A surface that mixes acidic side chains with aromatic and aliphatic ones poses a double problem: a binder has to cover the greasy patches while finding partners for the carboxylates it pulls away from water. Such was the site addressed here by a nanobody (VHH), on a gamma-glutamylcyclotransferase family protein from Spirochaetia. All structures and effects on binding were computed, and none was measured.

Target sequence: MHTVFVYGTLKRGFRLHDHMEGARFLAEGVLHGHRMHKITWYPAICADPEYRVYGELFEVDDAILEVLDEVEDRGILYERHLKTVDVLSLNHSGSIEMSEGSGPISEQIQAFVYIYMHPLEDGLIASGRFEK

Starting nanobody: QVQLVESVGGLVQPGDSLRLSCAASGPSFNRYNFAWFRQVPGKEREFVSHIDFDGDTNYADSVEGRFTISRDSAKRTVYLQMNTLAPEDTAAYYCAATLSKGAFPSEPRRYSSWGQGTLVTVSS

Predicted starting complex, target first:
Amino acid sequence: MHTVFVYGTLKRGFRLHDHMEGARFLAEGVLHGHRMHKITWYPAICADPEYRVYGELFEVDDAILEVLDEVEDRGILYERHLKTVDVLSLNHSGSIEMSEGSGPISEQIQAFVYIYMHPLEDGLIASGRFEK
Amino acid sequence: QVQLVESVGGLVQPGDSLRLSCAASGPSFNRYNFAWFRQVPGKEREFVSHIDFDGDTNYADSVEGRFTISRDSAKRTVYLQMNTLAPEDTAAYYCAATLSKGAFPSEPRRYSSWGQGTLVTVSS
């Protein structure tokens, strides 16, 4: 089993989420030090200490991971890297708590992340949140 | 993996039309992008046309305006309508499939599944 952080069209309710069939949703998460851009109908990210990326964490088996590598054109369009992702904790109500300065300590998890292999110049998504 | 089987090709005269079909079996037809490639012996496979999972199409310059790719989810089949055939269209035609969302539909290495190929001969 592997943990994957998805930030784009593989997220729940997005265009390519059917490829995640059989994966277990774990939590929402934040990947620091990365900047998001819109390519066409899908986003991509690259390293940048000034930004952060919001997404979803899933547990996937080897079969799903192989499908994702094909979908993301691994080795040509994206590379798969292991990154530390901050987990957005749920409180007693099951809500994600986003308290500034005094919120609960987020746990961290190692997750695979697909990082774009080419320069990203246009289509900045400064919020780091890919929306429909 | 999706399995792909092309229809029988044929021998035709210049100016004729021919429709190829590619039956796709296995899970998830609607998730795949499909393409047609063709190959003359001793040459690399040449891109002909591509159709993504949304139905958007691309064509090689040499066939644009003459060939039409389409897909039918109910029949789980991809078609190539070839009009105004010329001797230079003589080749083995291959159906191919990929899950890749990438922008390079003309690259054969982007496709994980391939049909066996079917011969189309346009006599002179």

Residues are numbered sequentially along each chain, without an antibody numbering scheme. In the starting model, the nanobody's CDR3 lay against the target's helical residues Val67, Glu70, Val71 and Glu72 and the loop that follows. CDR1 reached Asp18, His19 and Glu21, and CDR2 met Arg15, Leu16 and Trp41. Each mutant was compared with its parent, the best design up to that point.

## R31E/R109F

With R31E/R109F, the modelled interaction got much weaker. In the parent, Arg31 of CDR1 packed against the target's Asp18 and His19, hydrogen-bonded to the Asp18 backbone and formed a salt bridge with Glu21. Arg109 of CDR3 only grazed Ile76. The mutant could not be placed reliably. A glutamate facing Asp18 and Glu21 would probably be repelled, although the two mutations were not tested separately.

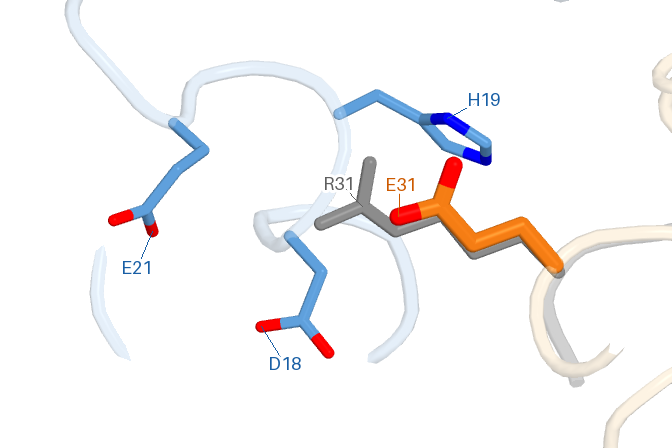
R31E beside the target's Asp18, His19 and Glu21, with the old side chain in gray, the new one in orange and target residues in blue. In every panel, a dashed line is a polar contact in that particular model; the text goes by what most predictions agree on, which may be fewer bonds.

## T98S/K101I

The CDR3 pair T98S/K101I came out behind in the prediction. Thr98 had hydrogen-bonded to the target's Glu70. Lys101 had lain against Leu16, Trp41, Tyr42, Val71, Glu72 and Tyr78, with a salt bridge to Glu72 and a backbone-to-backbone hydrogen bond to Val71. Serine keeps the hydroxyl but loses a methyl group, while isoleucine is branched and uncharged. With no dependable model of the complex, neither could be singled out.

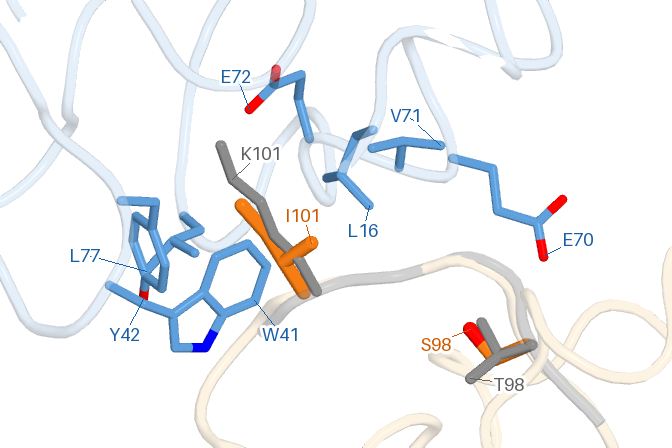
T98S/K101I near the target's Leu16, Trp41, Tyr42, Glu70, Val71 and Glu72.

## L99M/K101E

L99M/K101E was predicted to impair binding severely. The parent's Leu99 rested on the target's Val67 and Glu70 and hydrogen-bonded to Glu70 through its backbone. The mutant's position on the target was uncertain. Methionine is a fairly conservative replacement, so suspicion fell more on Glu101, which would bring a negative charge close to the target's Glu72.

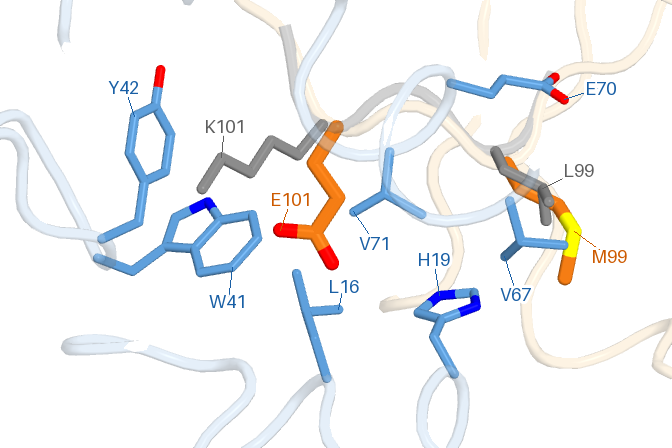
L99M/K101E laid onto the parent's pose, near the target's Trp41, Tyr42, Val67, Glu70 and Val71.

## F53I/S100Y

The modelled interface deteriorated with F53I/S100Y. Phe53 of CDR2 had packed against the target's Arg15, Leu16 and Trp41, and Ser100 of CDR3 had hydrogen-bonded to Asp73. No clear binding mode emerged. Isoleucine may have covered the tryptophan less well than a flat ring, or tyrosine may have been too bulky for position 100.

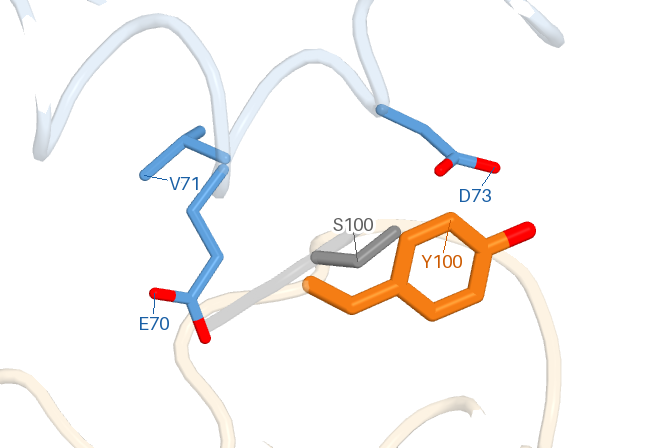
S100Y beside the target's Glu70, Val71 and Asp73.

## F104Y

F104Y left predicted binding essentially unchanged. Neither the phenylalanine nor the tyrosine at this CDR3 position held a lasting contact with the target, so the added hydroxyl apparently had little to act on. The starting design remained the parent.

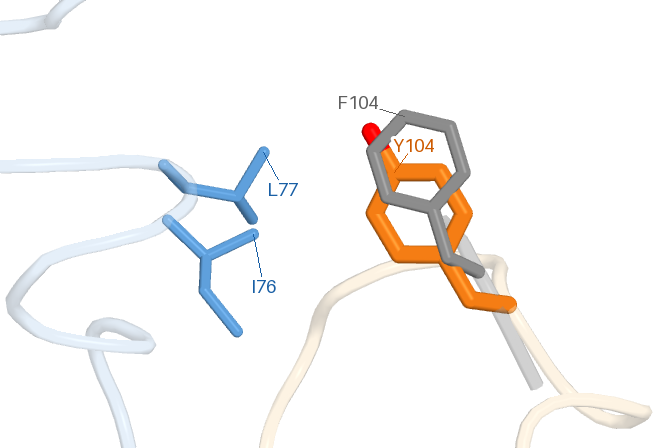
F104Y with the target's Ile76 and Leu77.

## E107L

The E107L mutant came out level with the parent in the prediction. It exchanged a CDR3 carboxylate for a hydrophobic side chain, but neither residue engaged the target consistently. The mutation was not kept.

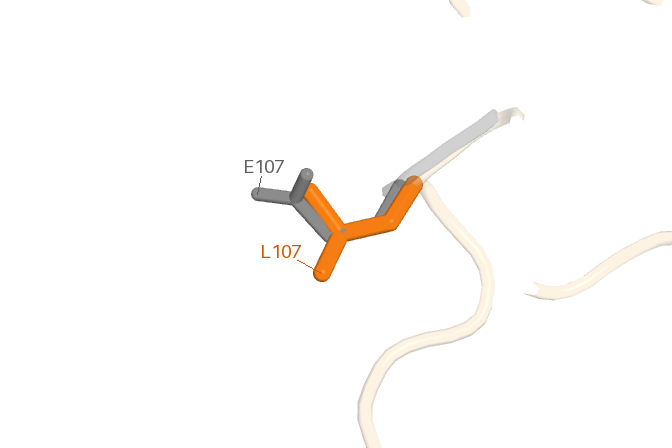
E107L, with no target residue close enough to be drawn.

## K101L/S112Y

K101L/S112Y fell far behind in the prediction. Leucine could not reproduce the salt bridge from Lys101 to the target's Glu72, and tyrosine put a large ring where the small Ser112 of CDR3 had hydrogen-bonded to Glu70. Crowding at Glu70 was one plausible cause, but the mutant gave no trustworthy complex, and the cost could not be divided between the mutations.

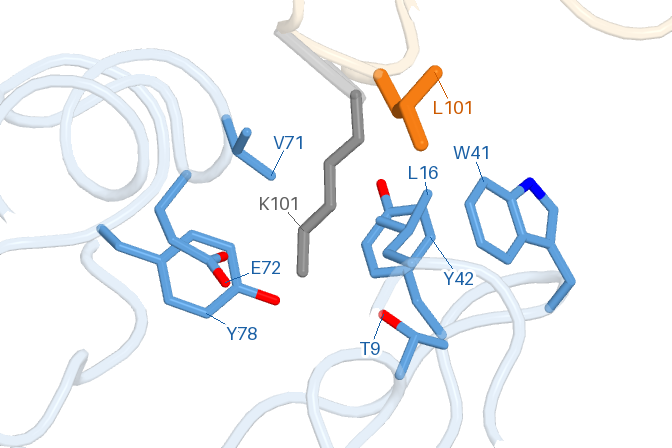
K101L among the target's Leu16, Trp41, Tyr42, Val71, Glu72 and Tyr78.

## L99P

L99P alone made the modelled interaction weaker, and its docking was unresolved. Proline has no backbone NH to donate to the target's Glu70, lacks leucine's reach toward Val67 and restricts the shape of the loop. Any of these could explain why it suited this CDR3 position poorly.

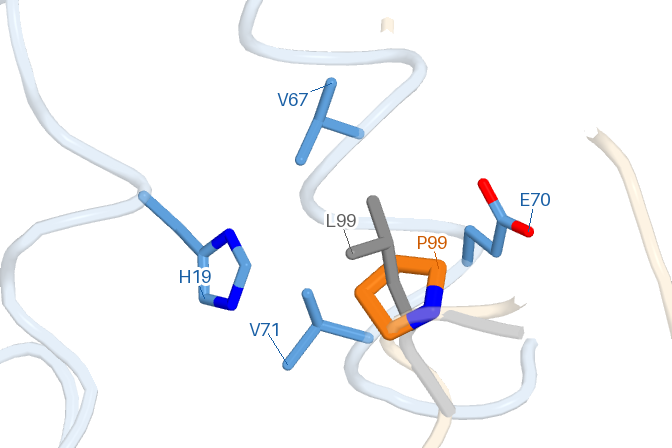
L99P near the target's His19, Val67, Glu70 and Val71.

## G102W

G102W was predicted to impair binding. Gly102 of CDR3 had just brushed the target's Asp73 and Leu77, and the tryptophan mutant found no well-defined placement. There may have been no room for an indole, or the loop may have needed backbone angles that favor glycine.

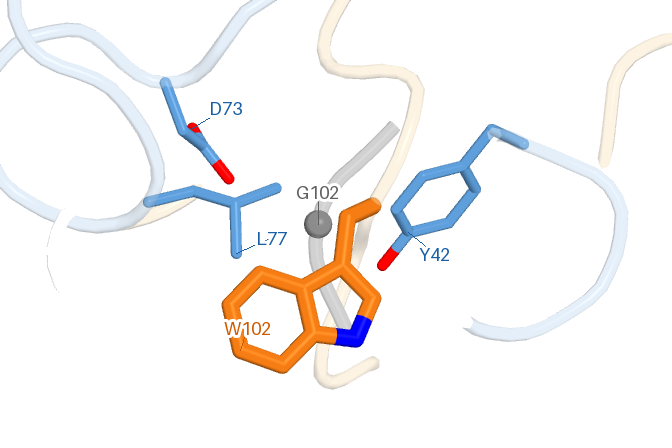
G102W beside the target's Tyr42, Asp73 and Leu77.

## R31G/T98R

Under R31G/T98R the modelled interface deteriorated. Glycine removed the side chain that had reached the target's Asp18, His19 and Glu21, while arginine replaced the short hydrogen-bonding partner of Glu70. Arg98 could in principle have paired with that glutamate, but no convincing complex was obtained, and either mutation might have been responsible.

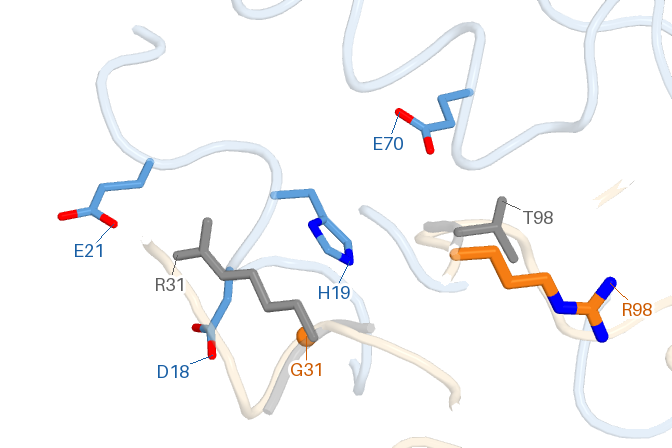
R31G/T98R with the target's Asp18, His19, Glu21 and Glu70.

## R31P/G102S

R31P/G102S also trailed the parent in the prediction, without a settled orientation on the target. Proline took away the reach and charge of Arg31, and serine added a side chain close to the target's Asp73 and Leu77. The result was consistent with preferences for arginine at 31 and glycine at 102, without isolating either.

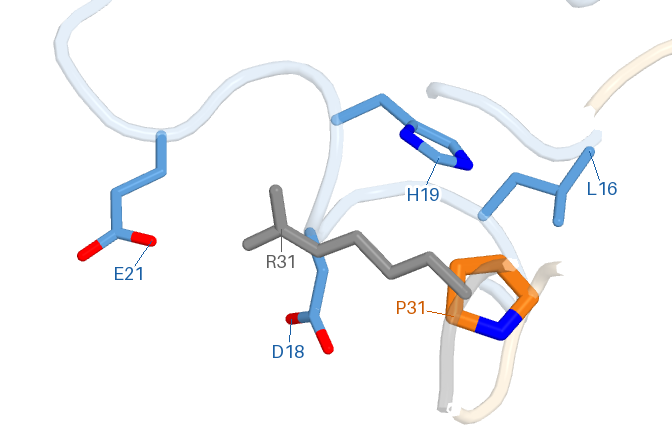
R31P beside the target's Leu16, Asp18, His19 and Glu21.

## S100G

With S100G, the modelled interaction got stronger. The serine's hydrogen bond to the target's Asp73 disappeared, and Gly100 made only light contact with Glu70, Val71 and Asp73. Its neighbors gained packing, Leu99 against Val71 and both Ala103 and Phe104 against Leu77. Meanwhile Arg31 lost its bonds to Asp18 and Glu21, and Lys101 its backbone bond to Val71. Glycine probably let CDR3 settle onto the hydrophobic residues, which outweighed those losses. This mutant became the parent.

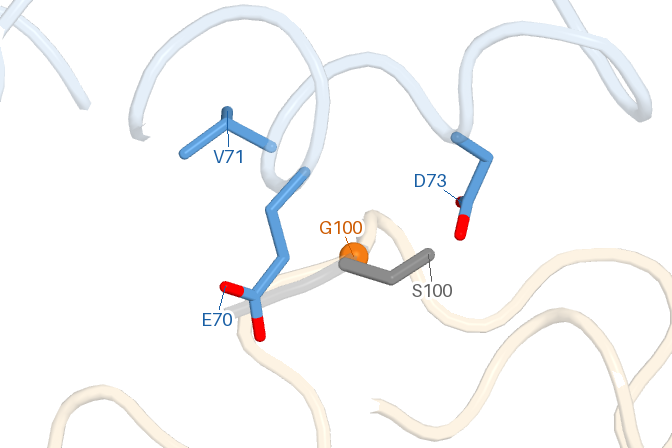
S100G beside the target's Glu70, Val71 and Asp73.

## A103P/F104Y

Adding A103P/F104Y improved the modelled interface greatly, and both mutations were carried forward. Ala103 had packed on the target's Leu77, whereas Pro103 lightly touched Tyr42. The ring at 104 went from Leu77 and His118 to Ile76 and Leu77. Arg31 recovered its salt bridge with Glu21, Lys101 regained its backbone bond to Val71, and the Gly102 backbone bonded to Asp73, although Arg110 no longer packed on Ile76.

Proline may have fixed the loop in a favorable shape. F104Y had been neutral earlier, but in a parent where that position lacked steady contact, so its share here remained unknown.

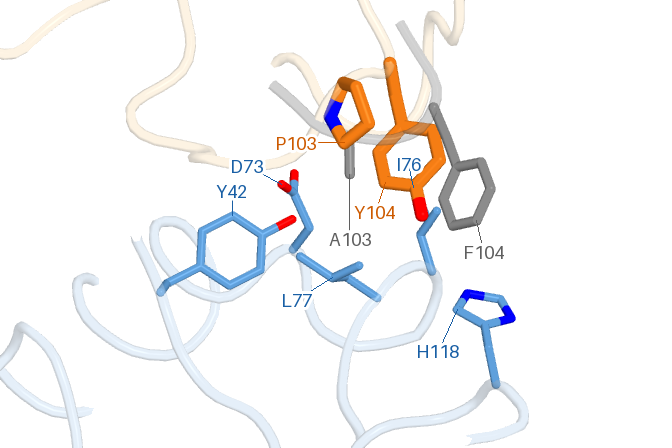
A103P/F104Y with the target's Tyr42, Asp73, Ile76, Leu77 and His118.

## D56N/E107L

D56N/E107L was predicted to improve binding further and gave the next parent. Glu107 had only skimmed the target's Ile76, while Leu107 packed against it, a more natural match for an aliphatic side chain. Position 56 in CDR2 made no stable contact as either residue. The earlier mutations may have brought position 107 within reach, which would explain why E107L had been neutral before. Removing negative charge near an acidic site could also have helped, so D56N could not be discounted.

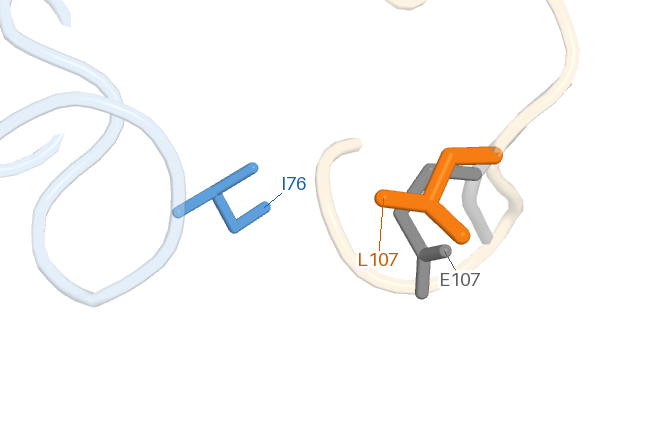
E107L beside the target's Ile76.

## K101I

K101I made no appreciable difference to the modelled interaction. Isoleucine gave up the salt bridge to the target's Glu72 and the packing on Tyr78, but kept Trp41, Tyr42 and Leu77 and added packing on Val71. The backbone hydrogen bonds to Val71 and Asp73 persisted. In this parent the charge therefore seemed dispensable. The earlier loss with T98S/K101I may have reflected T98S or the different CDR3 context. Lys101 was retained.

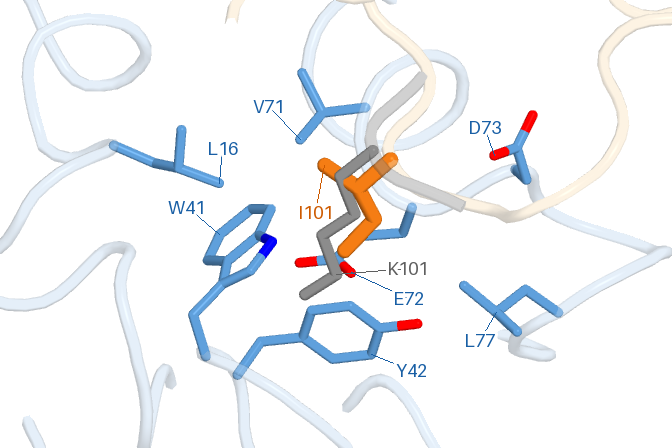
K101I among the target's Trp41, Tyr42, Val71, Glu72, Asp73 and Leu77.

## The resulting design and the site's preferences

The best design was D56N/S100G/A103P/F104Y/E107L. It came out far ahead of the starting nanobody in the prediction, with a confidently modelled interface.

Final nanobody: QVQLVESVGGLVQPGDSLRLSCAASGPSFNRYNFAWFRQVPGKEREFVSHIDFDGNTNYADSVEGRFTISRDSAKRTVYLQMNTLAPEDTAAYYCAATLGKGPYPSLPRRYSSWGQGTLVTVSS

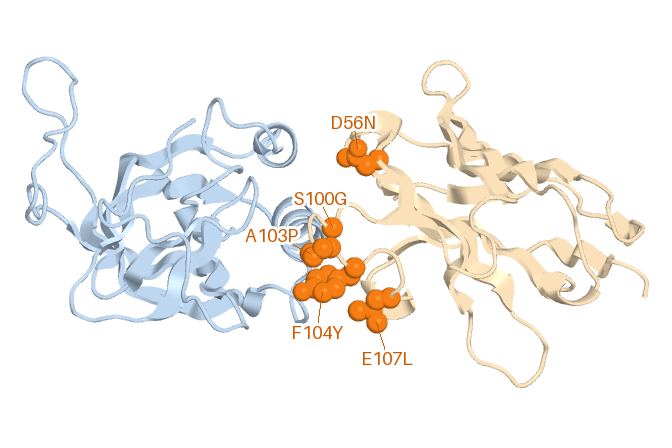
The whole final complex, with the target in pale blue, the nanobody in pale orange and side chains that differ from the start as orange spheres.

The predictions favored a CDR3 that offered hydrogen bonds to the target's acidic stretch. Glu70 was met by the small hydroxyl residues Thr98 and Ser112 and by the Leu99 backbone. Asp73 was met by Arg110 and the backbone at 101 and 102. Glycine at 100 and 102, with proline at 103, appeared to suit this close approach.

Nonpolar packing supplied the other part of the modelled interface. Leu99 covered the target's His19 and Val71, Tyr104 covered Ile76 and Leu77, and Leu107 and Arg109 also rested on Ile76. Position 101 could be lysine or, in the final loop, isoleucine, both lying against Trp41 and Tyr42. Outside CDR3, Phe53 packed on Trp41, Asp54 paired with Arg15, and Arg31 bonded to the Asp18 backbone and Glu21.

The predictions argued most directly against proline at 99 and tryptophan at 102. On evidence from double mutants only, they also discouraged acidic residues at 31 or 101, other replacements of Arg31 or Phe53, and large side chains at 98, 100 or 112.